Nanobody mutations against a Flavobacteriaceae KTSC domain-containing protein

Target sequence: MERYRNSSGNSPITHFHISDNSISVWFKDGKKNPYIYPVYEIGNYHFQQLIQRAISGKGLSSYINQNVRNDFIK

Starting nanobody: QVQLVESGGGLVQAGDSLRLSCAASGRTSNNQGIGWFRQALGKEREFVAVIAWSLDVTYYTDSVKGRFTISRDNAKNTVYLQMNSLKPEDTAVYYCARVDLSYFNRILRGEGIDYWGQGTQVTVSS

In silico complex, binder last:
Amino acid sequence: MERYRNSSGNSPITHFHISDNSISVWFKDGKKNPYIYPVYEIGNYHFQQLIQRAISGKGLSSYINQNVRNDFIK
Amino acid sequence: QVQLVESGGGLVQAGDSLRLSCAASGRTSNNQGIGWFRQALGKEREFVAVIAWSLDVTYYTDSVKGRFTISRDNAKNTVYLQMNSLKPEDTAVYYCARVDLSYFNRILRGEGIDYWGQGTQVTVSS
Repeated sequence: MERYRNSSGNSPITHFHISDNSISVWFKDGKKNPYIYPVYEIGNYHFQQLIQRAISGKGLSSYINQNVRNDFIK
Repeated sequence: QVQLVESGGGLVQAGDSLRLSCAASGRTSNNQGIGWFRQALGKEREFVAVIAWSLDVTYYTDSVKGRFTISRDNAKNTVYLQMNSLKPEDTAVYYCARVDLSYFNRILRGEGIDYWGQGTQVTVSS
């Protein structure tokens, strides 16, 4: 589990973890942490976008909300 | 038994360009990649850039953003670092290494690297 750098300081995301076929995201006060986004659900394009934003420390929460809001494992 | 060979270093003037190459074999998962690191005389080794082998994912340290571009040629099992607008501060021995993006913050600290080659010297004169 890696700390999200939160470059803006305003993201609710605290941590992430990149695995071979999914990305897990922890939200401050999240009731289901971690939120797991598998590549088989979101597709390779969104998977790459989530990873890029996670390692950049910018724009991950907004991207999730706009593109994959409910596509985590329940 | 992973062999990584860096090449392409040299002596150049400020403002010049160089392209470094990292010949590397094998890829095993989406979260694997190649990182470039550098060590200036008397300083600790520092992270420069990383690229994933199988994803369109890159990351650069702030001091090289906009000047350096990391890329790959999967057919040749080679990763490149295109260094433009070189500055004397870029003078260092440059190393490539296999990295695991699952441990990204460790990559930024140069930790968890099992093997360091001899590197390739880049010298930028003013």

The site on this KTSC domain-containing protein spans a helical face (Phe47, Gln48, Ile51, Gln52, Ile55, Ser56), a strand and loop (Phe16 to Asn21), and Glu2 and Arg5 near the N-terminus. The nanobody's CDR2 lies along the helix, CDR1 meets target Asp20, and CDR3 reaches target Glu2, Ile18 and Ile55. Numbering is sequential along each chain rather than by an antibody scheme.

All structures and binding effects here come from computation, not measurement. Each variant mutates the baseline, the best nanobody so far, and is compared with it.

Computed for Leu55Ile/Tyr59Asp/Phe104Pro: much weaker binding, with no reliable docking. In the baseline, Leu55 rests on target Phe47 and Gln48, Tyr59 hydrogen-bonds to target Arg5 and leans on the helix, and Phe104 covers target Ile55. Removing both aromatic rings plausibly strips too much nonpolar surface, though the three effects cannot be separated.

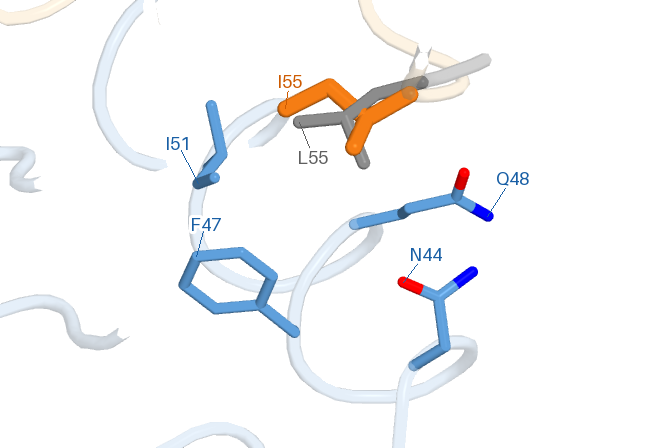
Leu55Ile, overlaid on the baseline pose near target Phe47 and Gln48, with the old side chain gray, the new one orange and target residues blue. In every panel, a dashed line is a polar contact in that particular model; the text goes by what most predictions agree on, which may be fewer bonds.

Think of Asn31Ser/Leu101Val as a large predicted downgrade. Asn31 in CDR1 only grazes target Ile18 to Asp20, and Leu101 in CDR3 brushes target Ile18 and Ile55. Such light contacts do not explain why shortening both side chains leaves no dependable pose.

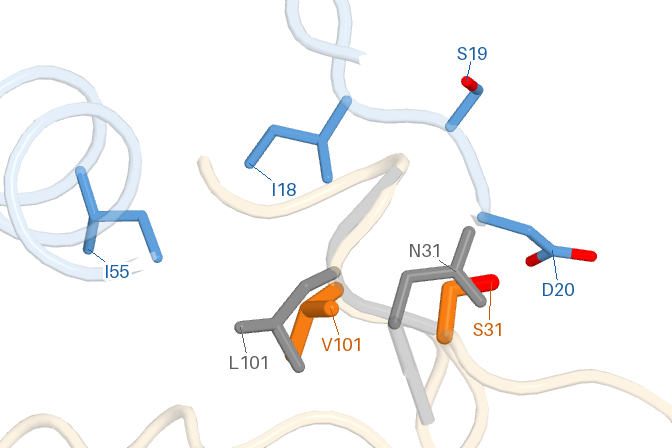
Asn31Ser/Leu101Val beside target Ile18, Ser19, Asp20 and Ile55.

The variant Ala52Ser/Asn105Gln is classed as strongly affinity-reducing in the prediction, and its placement is uncertain. Ala52 in CDR2 has no lasting target contact, whereas Asn105 in CDR3 hydrogen-bonds to target Glu2 and the Arg3 backbone. Glutamine's extra methylene may misalign those bonds, but Ala52Ser could also contribute.

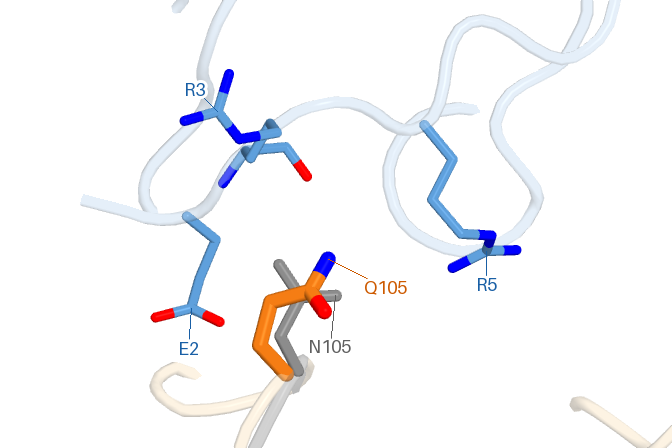
Asn105Gln, overlaid on the baseline pose near target Glu2, Arg3 and Arg5.

Computed for Leu55Ile/Asn105Ser: tighter binding, making this the new baseline. The binder's Ile55 keeps target Gln48 but loses Phe47. Ser105 retains the hydrogen bonds to target Glu2 while giving up packing there and the bond to Arg3. Phe104 gains packing and a backbone hydrogen bond with Glu2, and Val57 now touches target Gln52. The smaller serine may let CDR3 settle closer.

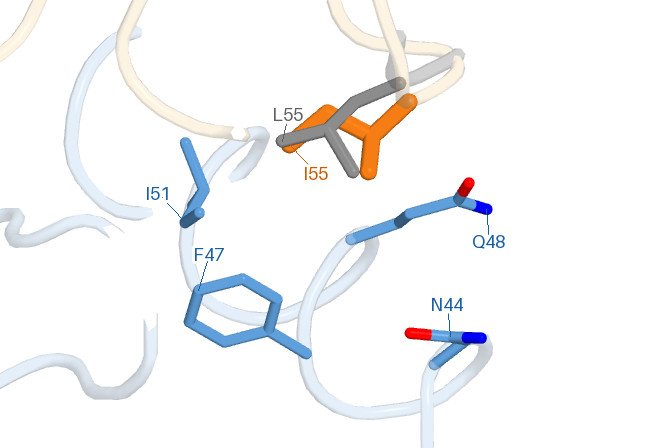
Leu55Ile beside target Asn44, Phe47, Gln48 and Ile51.

Think of Ile55His/Phe104Asp as a steep downgrade to modelled binding, with no settled pose. Both mutations make a hydrophobic contact polar. Phe104 lies against target Glu2 and Ile55, so an aspartate there would probably repel the first and cover the second poorly.

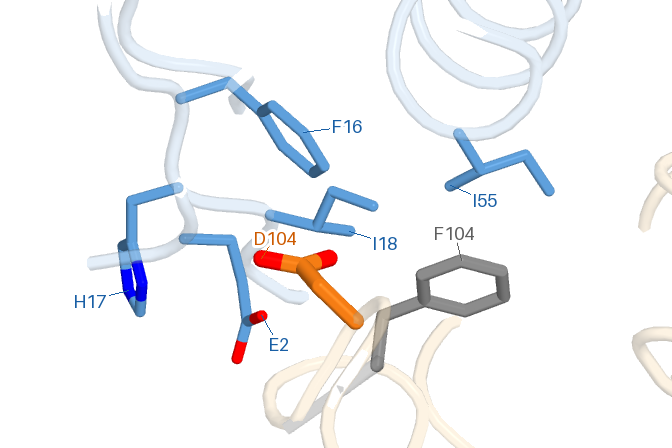
Phe104Asp, overlaid on the baseline pose near target Glu2, Ile18 and Ile55.

Tyr59Thr/Ser102Lys falls in the strongly affinity-reducing class by prediction, without a trustworthy binding mode. Threonine is probably too short to reach target Arg5 and Ile55 as Tyr59 does. Lysine also lacks the hydroxyl with which Ser102 bonds to the target Ile18 backbone.

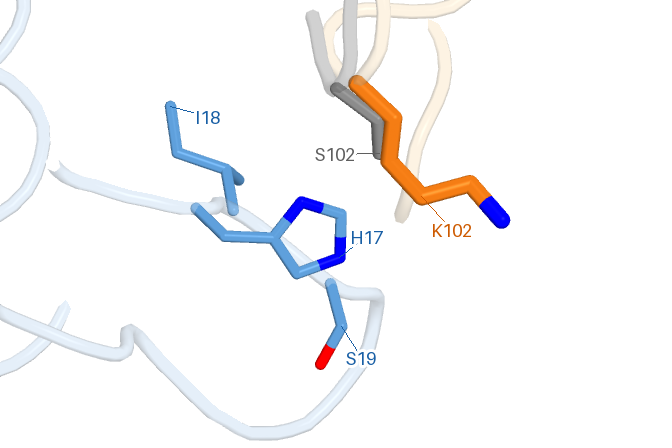
Ser102Lys, overlaid on the baseline pose near target His17, Ile18 and Ser19.

Computed for Asn30Arg/Thr58Asn: far weaker binding and no clear placement. Asn30 hydrogen-bonds twice with target Asp20 and nestles against Phe47. Arginine complements the aspartate's charge but may be too long for that close fit. Thr58 bonds to target Gln52 through its backbone, which asparagine could in principle still do.

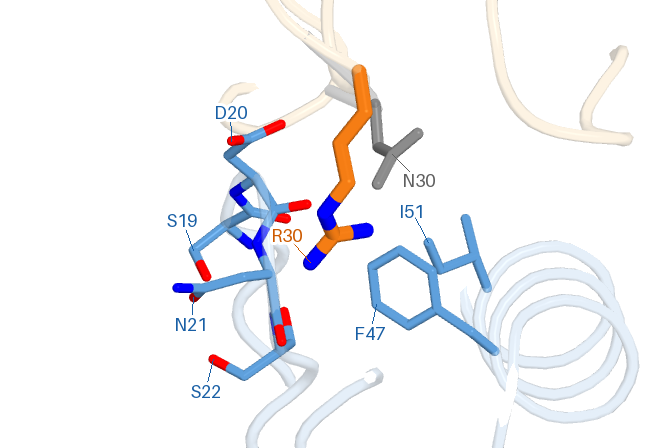
Asn30Arg, overlaid on the baseline pose near target Asp20, Phe47 and Ile51.

Think of Ser105Gln as a downgrade to predicted binding. The backbone hydrogen bond to target Glu2 survives, but the side-chain bond gives way to simple packing. This single mutation suggests that a short donor suits Glu2 better than a long one.

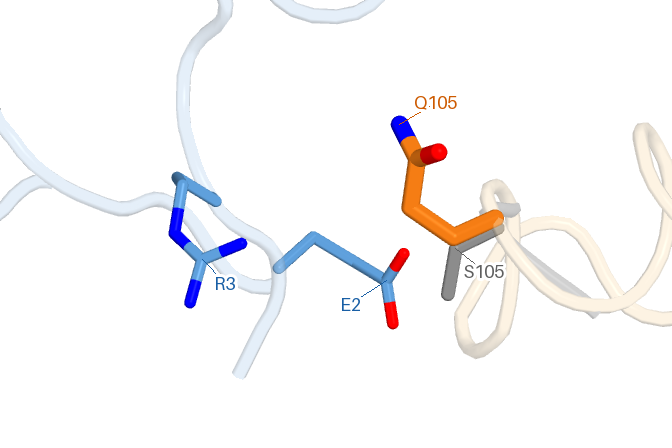
Ser105Gln beside target Glu2 and Arg3.

The prediction classes Thr58His/Tyr59Glu as strongly affinity-reducing. His58 keeps the backbone bond to target Gln52. Glu59 replaces the tyrosine's hydrogen bond and packing on target Arg5 with a salt bridge, still touches target Ile55, and bonds to target Ser56. However, Phe104 loses both its contacts with target Glu2. The new charge pair apparently cannot offset losing these and the aromatic ring.

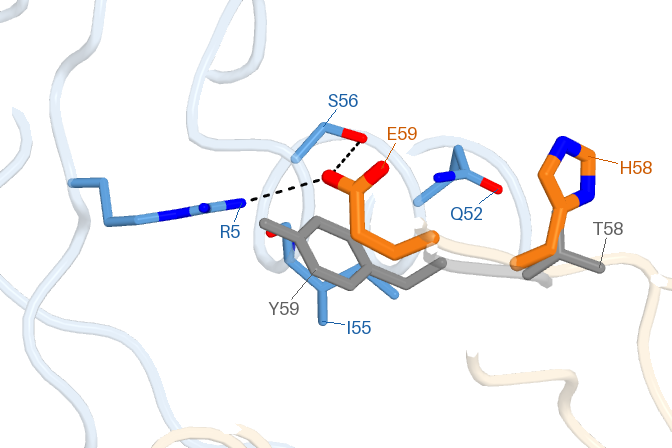
Thr58His/Tyr59Glu beside target Arg5, Gln52, Ile55 and Ser56.

Computed for Ile55Leu: tighter binding, and this reversion becomes the baseline. Leucine regains target Phe47 while keeping Gln48, probably because it branches farther from the backbone and reaches the ring. Only Asn105Ser now differs from the start, so the earlier gain from Leu55Ile/Asn105Ser appears to belong to the serine.

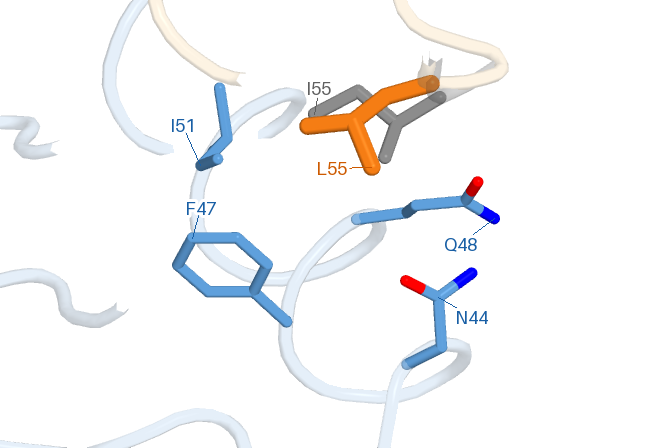
Ile55Leu beside target Asn44, Phe47, Gln48 and Ile51.

Think of Leu101Val/Tyr103Asn as a major predicted downgrade, with docking left unresolved. Leu101 merely skims target Ile18, and Tyr103 skims target Glu2, so direct contacts explain little. These larger side chains may support the shape of CDR3.

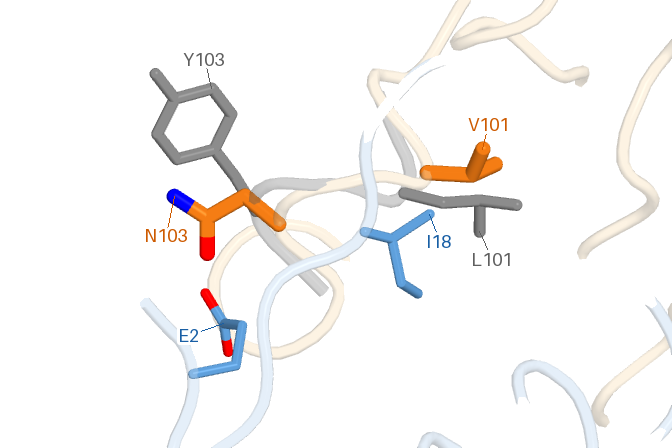
Leu101Val/Tyr103Asn, overlaid on the baseline pose near target Glu2 and Ile18.

Ser29Ala/Asn30Asp/Tyr103Trp is classed as sharply reducing computed affinity, and no convincing pose emerges. Ser29 and Asn30 both sit against target Asp20. Aspartate at position 30 removes a hydrogen-bond donor and brings like charges together. That is a plausible cause, though the alanine and the bulkier tryptophan are not tested separately.

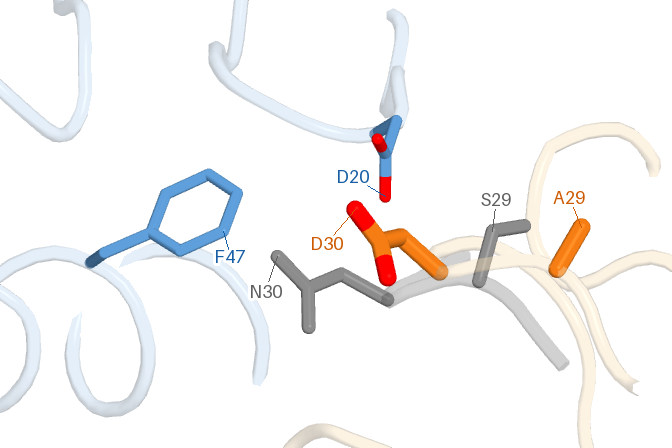
Ser29Ala/Asn30Asp, overlaid on the baseline pose near target Asp20 and Phe47.

Computed for Leu55His: much weaker binding, with no reliable pose. This mutation alone is enough to unsettle the modelled complex. A flat, polar imidazole seems a poor substitute for leucine against target Phe47 and Gln48.

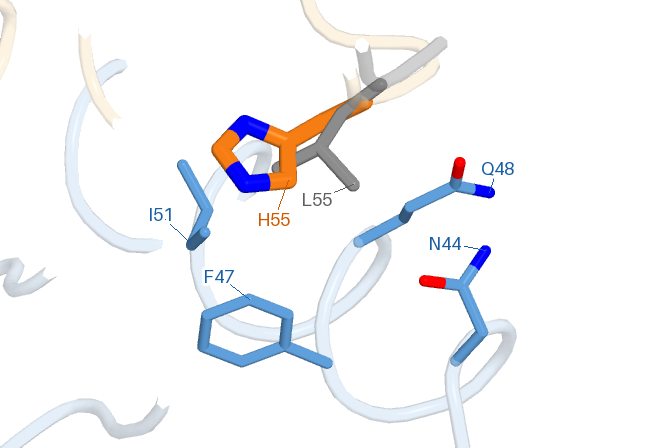
Leu55His, overlaid on the baseline pose near target Phe47 and Gln48.

Think of Ala52Leu/Ser54Asn/Asp56Asn as an upgrade to predicted binding; all three CDR2 mutations enter the baseline. Leu52 has no steady target contact, Asn54 loses the serine's faint touch on target Gln48, and Asn56 keeps the backbone bond to Gln48. The gain appears in CDR3, where Leu101 now packs against target Ile18 and Ile55. Better loop packing or removal of a negative charge could be responsible, but no single mutation can be credited.

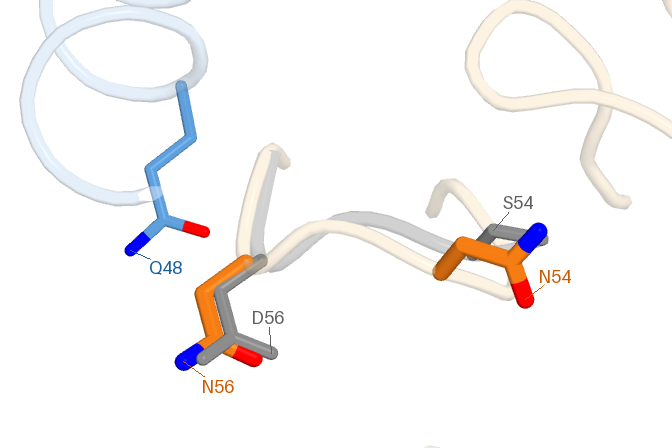
Ser54Asn/Asp56Asn beside target Gln48.

The modelled classification of Thr58Ile/Ser102Lys/Tyr103Phe is affinity-reducing. Ile58 keeps the backbone bond to target Gln52, and Phe103 still only brushes target Glu2. Lys102 trades the serine's bond to the target Ile18 backbone for contact with His17. Ser29 gains a hydrogen bond to target Asp20, but Phe104 stops packing on Glu2, and the losses seem to outweigh the gains.

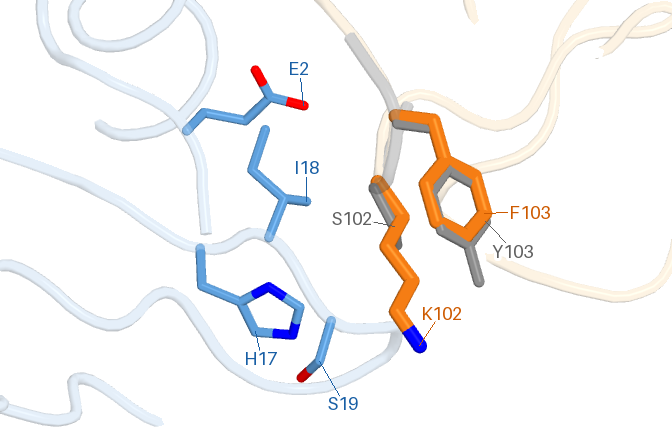
Ser102Lys/Tyr103Phe beside target Glu2, His17, Ile18 and Ser19.

Computed for Asn31Ile/Asn54Ser: far weaker binding and no dependable placement. Asn31 now rests on target Ser19, a polar spot that may suit isoleucine poorly. Asn54 has no stable target contact, so any cost of reverting it is presumably indirect.

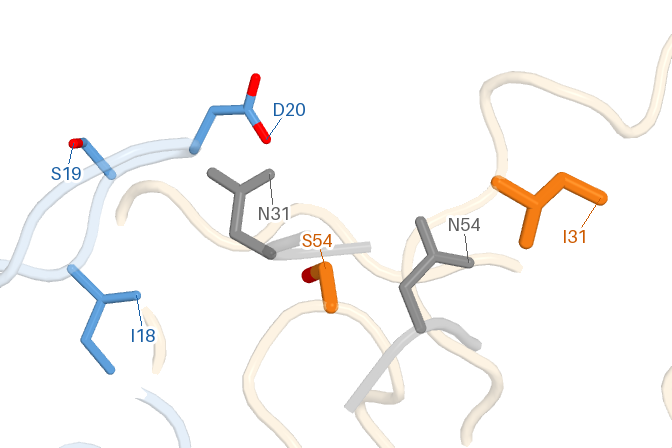
Asn31Ile/Asn54Ser, overlaid on the baseline pose near target Ile18, Ser19 and Asp20.

The best design overall carries Ala52Leu/Ser54Asn/Asp56Asn/Asn105Ser. It is predicted to bind far better than the start, with a confidently modelled interface.

Final nanobody: QVQLVESGGGLVQAGDSLRLSCAASGRTSNNQGIGWFRQALGKEREFVAVILWNLNVTYYTDSVKGRFTISRDNAKNTVYLQMNSLKPEDTAVYYCARVDLSYFSRILRGEGIDYWGQGTQVTVSS

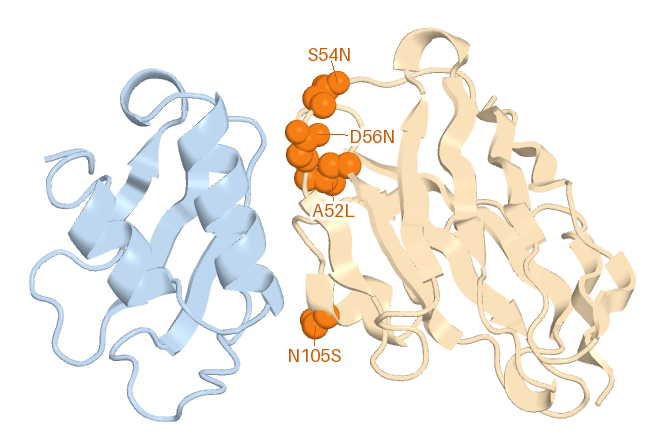
The final complex, with the target pale blue, the binder pale orange and side chains that differ from the start as orange spheres.

The predictions favor a binder that covers this target's exposed hydrophobic residues and surrounds them with short, neutral hydrogen-bonding groups. Leu55 suits target Phe47, Val57 lies on target Ile51, and Tyr59, Leu101 and Phe104 share target Ile55. Among the polar contacts, Asn30 pairs with target Asp20, Tyr59 with Arg5, Ser102 with the Ile18 backbone and Ser105 with Glu2. Binder positions 56 and 58 hold target Gln48 and Gln52 through backbone bonds, and CDR2 does best with Leu52, Asn54 and Asn56 together.

Single mutations argue against histidine or isoleucine at binder position 55 and glutamine at 105. Combined mutations also argue, less directly, against introducing charges at binder positions 30, 59, 102 or 104, shortening Leu101, or replacing Asn31. Even a new salt bridge comes with poorer predicted binding here when the surrounding contacts are lost.